# Side-chain edits in a minibinder against a SipL SPOCS domain-containing protein

The target is a SipL SPOCS domain-containing protein from Bacillota.

Target sequence: MVEKGILTGFSFRESFITPLFIINTPVLLAEMNLRIDDAEDRVWLNGMVNWAVVAPEAAGTVDLLFEILRENTLIYSIAQSASYYPGGVLLLNAQLQHVDDNPLAGGGVIPAPVRYQLRVTPLSVPSGVQVATVSQTFVASELKATEL

Starting minibinder: SPPRLAFAVAKVENADGKEITAAFLIQIDGDEVEVLAANIDGKVFKAGEDFDAKAKLLDGGKEVELEVSLKNEADKKKLPDDTKVIAKVYDIN

Folding the sequences together gives this model.
Amino acid sequence: MVEKGILTGFSFRESFITPLFIINTPVLLAEMNLRIDDAEDRVWLNGMVNWAVVAPEAAGTVDLLFEILRENTLIYSIAQSASYYPGGVLLLNAQLQHVDDNPLAGGGVIPAPVRYQLRVTPLSVPSGVQVATVSQTFVASELKATEL
Amino acid sequence: SPPRLAFAVAKVENADGKEITAAFLIQIDGDEVEVLAANIDGKVFKAGEDFDAKAKLLDGGKEVELEVSLKNEADKKKLPDDTKVIAKVYDIN
Repeated sequence: MVEKGILTGFSFRESFITPLFIINTPVLLAEMNLRIDDAEDRVWLNGMVNWAVVAPEAAGTVDLLFEILRENTLIYSIAQSASYYPGGVLLLNAQLQHVDDNPLAGGGVIPAPVRYQLRVTPLSVPSGVQVATVSQTFVASELKATEL
Repeated sequence: SPPRLAFAVAKVENADGKEITAAFLIQIDGDEVEVLAANIDGKVFKAGEDFDAKAKLLDGGKEVELEVSLKNEADKKKLPDDTKVIAKVYDIN
């Protein structure tokens, strides 16, 4: 069986030069609503986060978890680690790609607004290092699969 | 040229005389510096909402002098208004 995806909805957020420190609590990076017009549709999610590490005096490792949530439920995540050295500055990029195959969680009245969030959770940020996001992009595309 | 983003990091004494780290996210546009956020002794502060600051580049842009006034009186224990802050600049761009 051959299928094609028809774009039926689209939402995005971009942020440039709105940096956020990451220390010990989750940080919301972006959020958006997408109106779902068919319970059988899927949502293709794409996220990108540029982030930086500055280590004035010590060596160590930063561990971050980049997360996609649907209606406050975690649906996808990737972990990223960065090893740093004294006096070091690191620029890093995290990319997230996910297909949400159940955007209405099995129920709801269509068309239904669905909220997606891009979040970062520090898994380990040692003392003596500074960590911040630099910019991010978050995209949600509603796709209807039809047979060719 | 476009504005560039940097960290500015300093060691300072808090109200109790203990050494703490104060870090800032700054935007540099030529000779002008805007302070966007701060991490002072493990607490995050947002410019305008949580503090006011002025900044001046020193030593050819390798350092920045900051005047910081935290708006919450309890937070001033971390960084009193009259604290001299000379921070080392770490350019991200």

All structures here are predictions, and every effect on binding is judged by scoring those modelled interfaces, not by experiment.

## 1. A23V and K43A

The first round applies A23V and K43A to the starting design, which serves as the parent, or best design so far. Binder Ala23 rests against target Phe21 and Gln130, while Lys43 only grazes target Ile23. The pair is computed to be strongly unfavorable. No reliable complex is predicted. Valine may crowd a space suited to alanine, but this round cannot separate the edits.

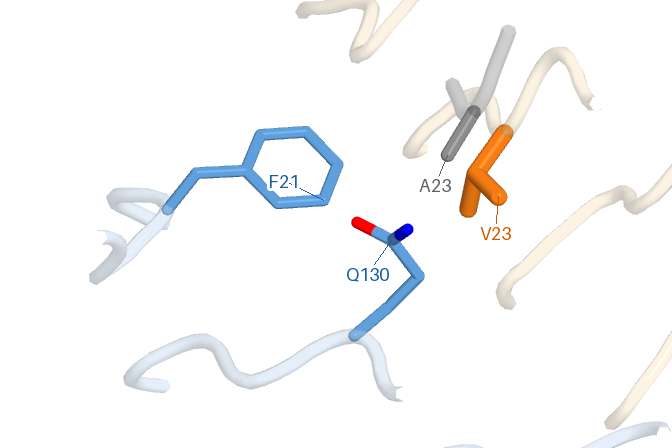
A23V beside target Phe21 and Gln130, with the old side chain gray, the new one orange and target residues blue. These views use one predicted model apiece and draw its polar contacts as dashes; the text follows the consensus of the predictions, so the two can differ.

## 2. L5E

L5E replaces a first-strand leucine that contacts target Pro19 and Val134. Computed binding goes down sharply. Glu5 lies against target Ile17 instead, while binder Ile92 loses target Ala52 and binder Tyr90 gains target Gly88. A carboxylate is costly to strip of water, so it probably suits this nonpolar patch poorly.

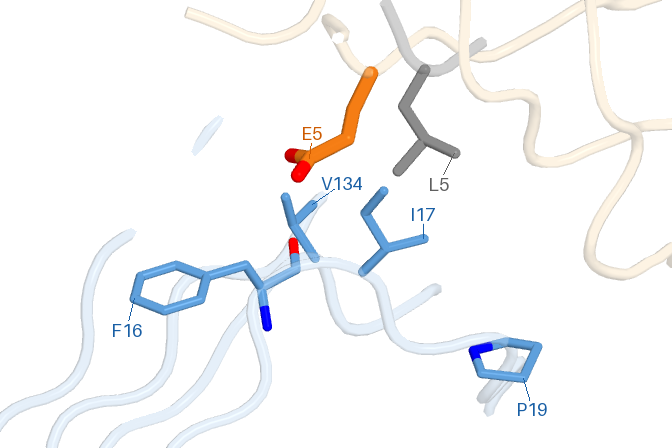
L5E with target Phe16, Ile17, Pro19 and Val134.

## 3. V9D and I92T

Binder Val9 touches target Pro56, and Ile92, in the binder's terminal loop, meets target Ala52 and Leu91. With V9D and I92T, the design comes out far behind in the prediction. Its placement on the target is uncertain. Both edits put polar groups against nonpolar partners, so either could be responsible.

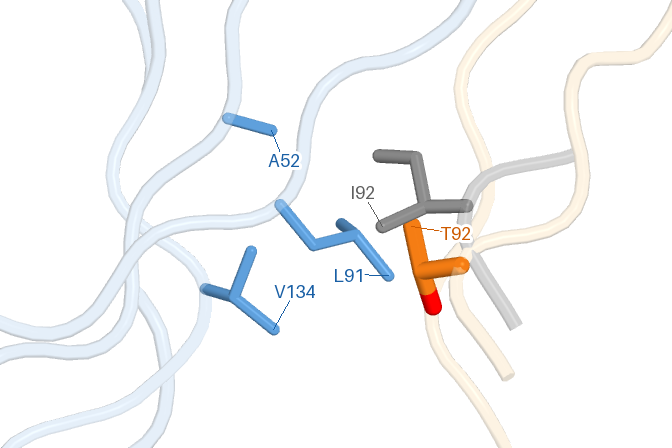
I92T with target Ala52, Leu91 and Val134.

## 4. N39L and Y90S

This round combines N39L and Y90S. Binder Asn39 lies against target Phe21 and Ile23 and hydrogen-bonds to Gln130, while Tyr90 covers target Val54, Pro56 and Val89. The variant is markedly inferior by the score and has no dependable binding mode. Leucine's side chain cannot hydrogen-bond and serine lacks the ring's broad surface, either of which might account for the loss.

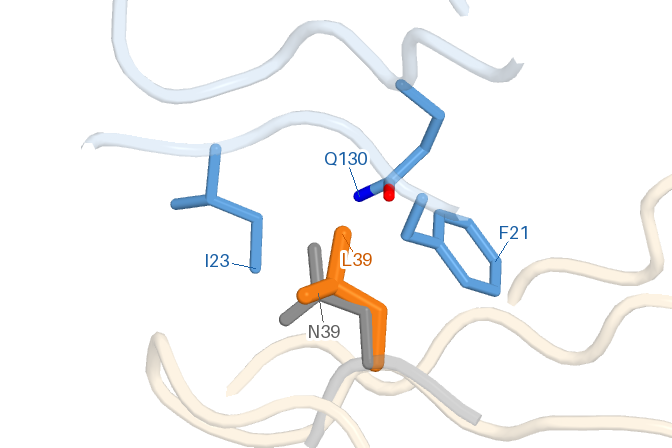
N39L, overlaid on the parent's pose, with target Phe21, Ile23 and Gln130.

## 5. I92H

I92H alone changes the loop residue that contacts target Ala52 and Leu91. Computed binding goes down steeply, and the prediction settles on no trustworthy arrangement. The flat, polar imidazole is probably a poor substitute for a branched hydrocarbon among these aliphatic side chains.

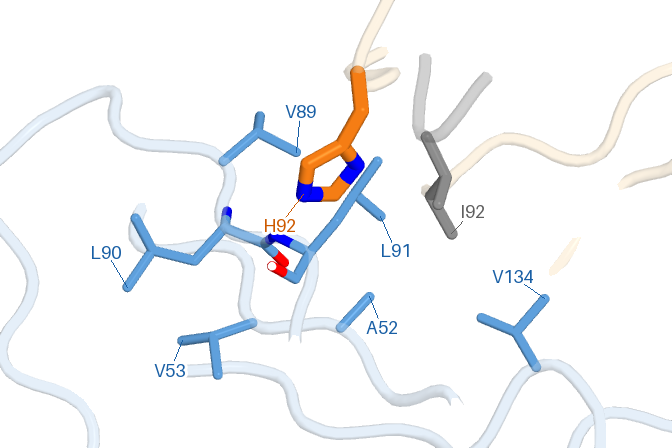
I92H, overlaid on the parent's pose, with target residues including Ala52, Val89, Leu91 and Val134.

## 6. G42L

G42L adds a side chain at a binder loop glycine that just brushes target Ile23. The edit is computed to be highly unfavorable. There is no credible complex to inspect, and so slight an original contact explains little. The loop may need a backbone conformation that glycine adopts more easily, or there may be no room for leucine.

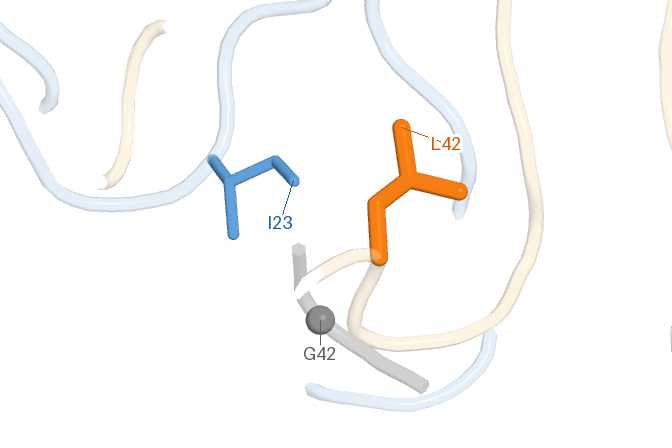
G42L, overlaid on the parent's pose, with target Ile23.

## 7. A23V

A23V returns without K43A, enlarging the second-strand alanine that faces target Phe21 and Gln130. In the prediction, it comes out far behind the parent. Val23 keeps both partners and reaches target Val54, but the binder shifts: its Leu5 leaves target Pro19, and its Phe7 leaves target Phe21 and Gln130. The extra methyl groups appear to wedge neighboring residues off the surface. This edit could by itself account for the loss in round 1.

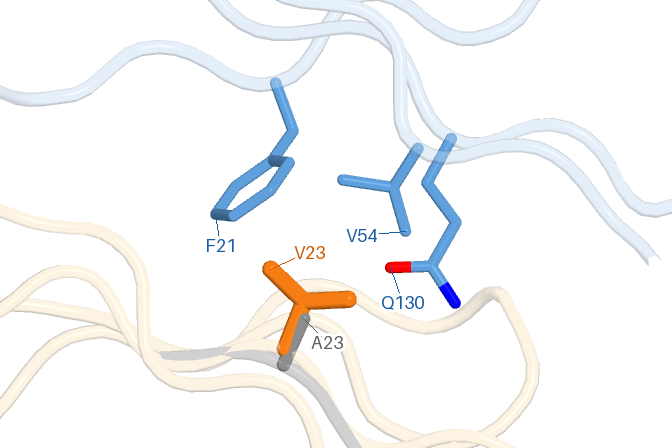
A23V with target Phe21, Val54 and Gln130, the old binder overlaid on the new pose.

## 8. N39Y

N39Y replaces the third-strand asparagine that touches target Phe21 and Ile23 and hydrogen-bonds to Gln130. By the score, the variant is greatly inferior, and how it would sit on the target is unresolved. Tyrosine is much bulkier and carries its polar group farther out. As with leucine in round 4, the likely problem is the loss of a compact amide positioned for that bond.

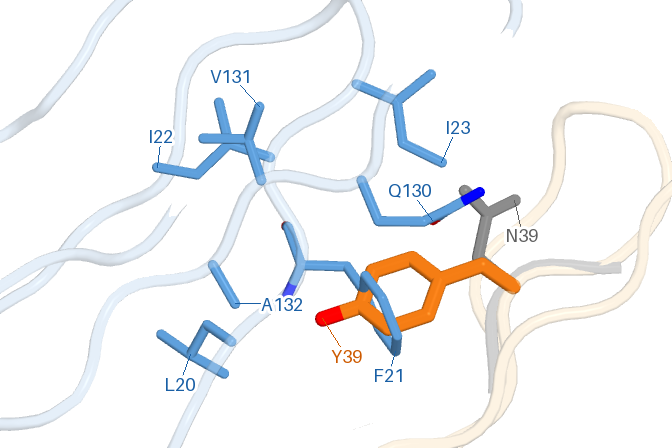
N39Y, overlaid on the parent's pose, with target residues including Phe21, Ile23 and Gln130.

## 9. V44S

V44S alters a fourth-strand valine that rests on target Phe21 and Ile23. Computed binding goes up, and this variant becomes the parent. Ser44 only skims those residues. Binder Phe7 gains target Val53 but loses Gln130, binder Lys46 gains target Leu20, and binder Leu5 loses target Pro19. A smaller side chain may let the binder settle more comfortably, although this mixed exchange of contacts offers no clear explanation.

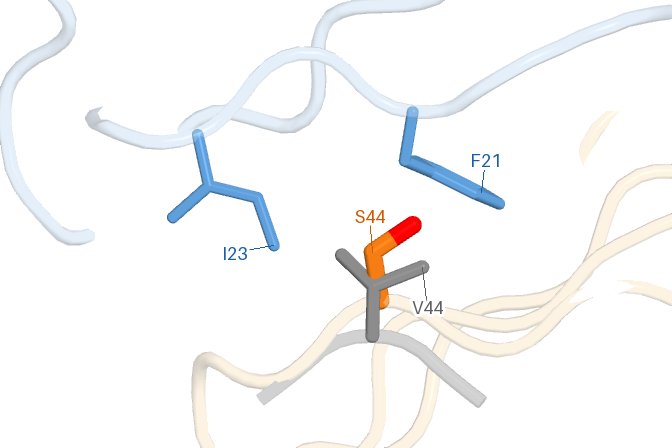
V44S with target Phe21 and Ile23.

## 10. A38I

On the parent carrying V44S, A38I enlarges a third-strand alanine in marginal contact with target Phe21. The edit is computed to be unfavorable. Ile38 engages Phe21 no more closely, while binder Phe7 trades target Val53 for Gln130. The added bulk seems to supply no useful packing and may disturb the binder's sheet indirectly.

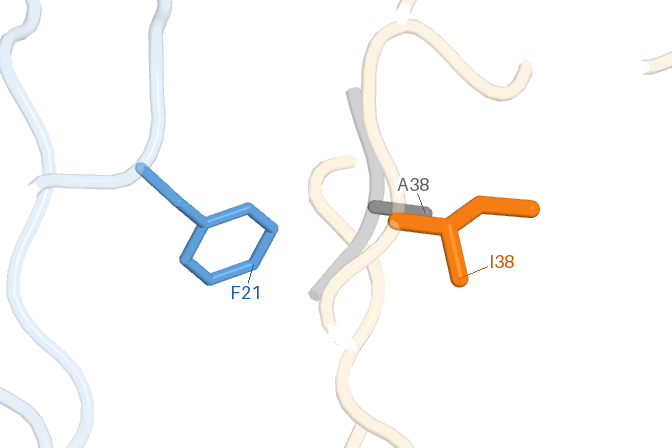
A38I with target Phe21.

## 11. F7Y and Q27I

Binder Phe7 sits among target Phe21, Ala52, Val53, Val54 and Ala132, and Gln27 lightly touches target Ile17. When F7Y and Q27I are made together, computed binding goes down substantially. Tyr7 hydrogen-bonds to the backbone of target Ala52 and Ala132, gains Gln130, and no longer packs against Val53 or Ala132. Ile27 closes on target Ile17, while binder Lys46 loses target Leu20. Burying a hydroxyl may cost more than its hydrogen bonds repay, but neither edit is tested alone.

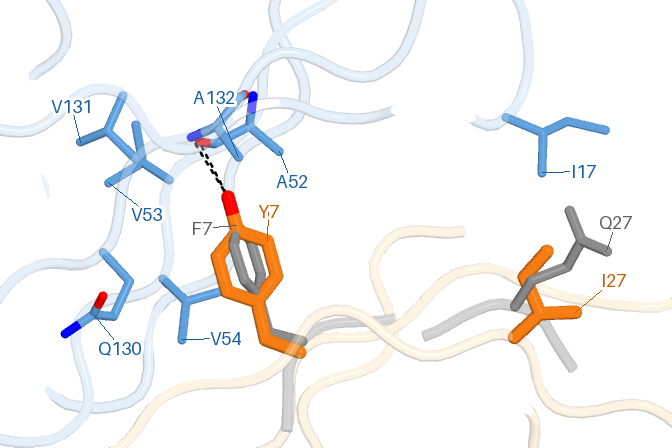
F7Y and Q27I with target residues including Ile17, Ala52, Val54, Gln130 and Ala132.

## 12. N39Y and I92F

N39Y is now paired with I92F. In the parent, binder Asn39 contacts target Phe21 and Ile23 and bonds to Gln130, while Ile92 adjoins target Ala52 and Leu91. The combination is far inferior by the score, with no convincing docked structure. Since N39Y alone behaved similarly in round 8, little can be inferred about Phe92 except that it offers no rescue.

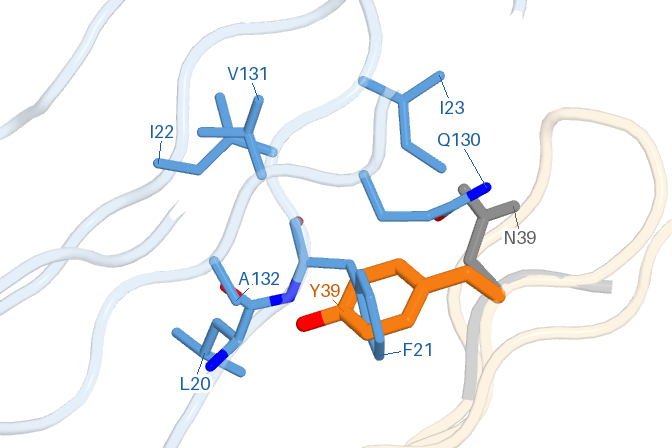
N39Y, overlaid on the parent's pose, with target Phe21, Ile23, Gln130 and their neighbors.

## 13. F24I and Y90F

F24I changes a binder residue that scarcely reaches target Phe21, and Y90F removes the hydroxyl from the ring lying over target Val54, Pro56 and Val89. The pair comes out a long way behind in the prediction, which cannot place the binder with confidence. The parent's contacts do not explain this, since Tyr90 shows no hydrogen bond to the target. Phe24 might support the binder's own fold, but the effects cannot be separated.

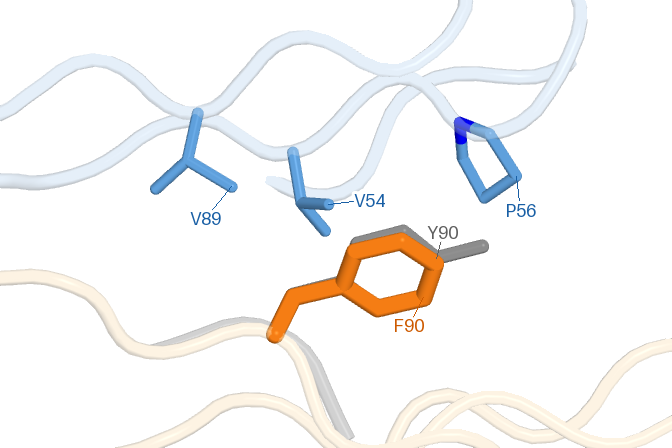
Y90F, overlaid on the parent's pose, with target Val54, Pro56 and Val89.

## 14. F7M and L36F

F7M replaces the binder ring set among target Phe21, Ala52, Val53, Val54 and Ala132, and L36F replaces a third-strand leucine against target Pro19. Together they are computed to be favorable, and both pass into the new parent. Met7 contacts target Phe21, Val54 and Gln130, while Phe36 stays on Pro19. Binder Leu25 takes up target Leu20 as Lys46 releases it, and binder Ile92 loses target Leu91. Flexible methionine may fit its site more easily, and aromatic rings often stack well on proline, but the gain belongs to the pair.

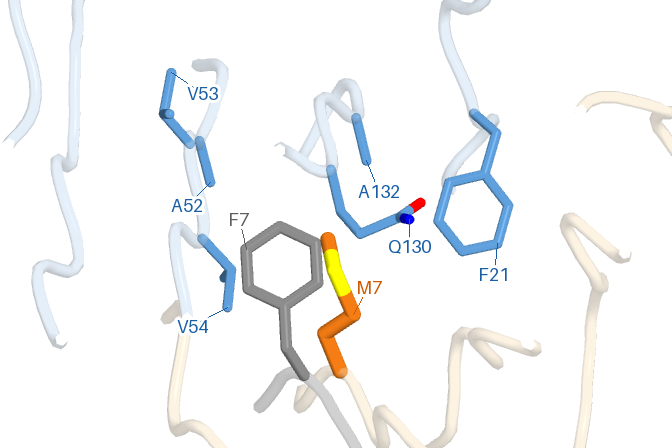
F7M with target Phe21, Ala52, Val53, Val54, Gln130 and Ala132.

## 15. A38M and I92E

A38M and I92E are applied to the parent carrying F7M, L36F and V44S. Binder Ala38 is barely within reach of target Phe21, and Ile92 touches target Ala52. Computed binding goes down by a wide margin. Met38 remains peripheral, and Glu92 meets target Leu91 instead of Ala52. Binder Met7 exchanges target Phe21 for Ala52, and binder Phe36 gains target Ile17. Charge on a nonpolar patch is a plausible cause, but enlarging binder position 38 was also detrimental in round 10, so both edits may contribute.

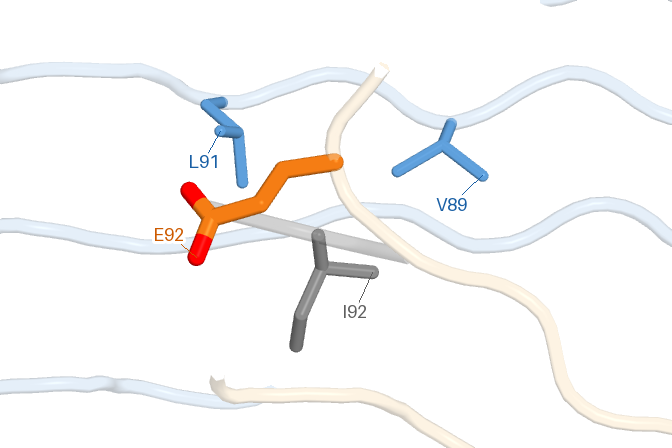
I92E with target Val89 and Leu91, the old binder overlaid on the new pose.

## The resulting design and the target's preferences

The best design overall is that of round 14, carrying F7M, L36F and V44S. It is far superior to the starting design by the score, and its interface is predicted with confidence.

Final minibinder: SPPRLAMAVAKVENADGKEITAAFLIQIDGDEVEVFAANIDGKSFKAGEDFDAKAKLLDGGKEVELEVSLKNEADKKKLPDDTKVIAKVYDIN

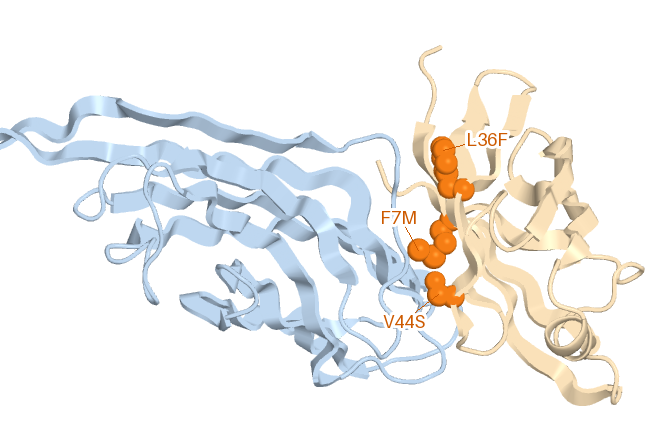
The final complex, with the target pale blue, the binder pale orange and side chains that differ from the start shown as orange spheres.

The predictions favor a largely nonpolar, closely fitted binder face around target Phe21, which is met by binder Met7, Ala23, Leu25, Ala37 and Asn39. Binder Leu5, Leu25 and Phe36 cover target Pro19, Val9 and Tyr90 cover target Pro56, and Ile92 meets target Ala52. The polar links are the hydrogen bond from binder Asn39 to target Gln130 and an untested salt bridge from binder Lys11 to target Glu57.

On the binder, the models prefer small residues at 23, 38, 42 and 44, asparagine at 39, and aliphatic side chains at 5 and 92. Methionine at 7 with phenylalanine at 36 is supported as a pair, and Val9 and Tyr90 are sensible to keep, though neither was changed alone. The predictions disfavor extra bulk near target Phe21 and charged or polar groups on the nonpolar patches around target Pro19 and Ala52. New contacts or hydrogen bonds do not by themselves ensure better computed binding.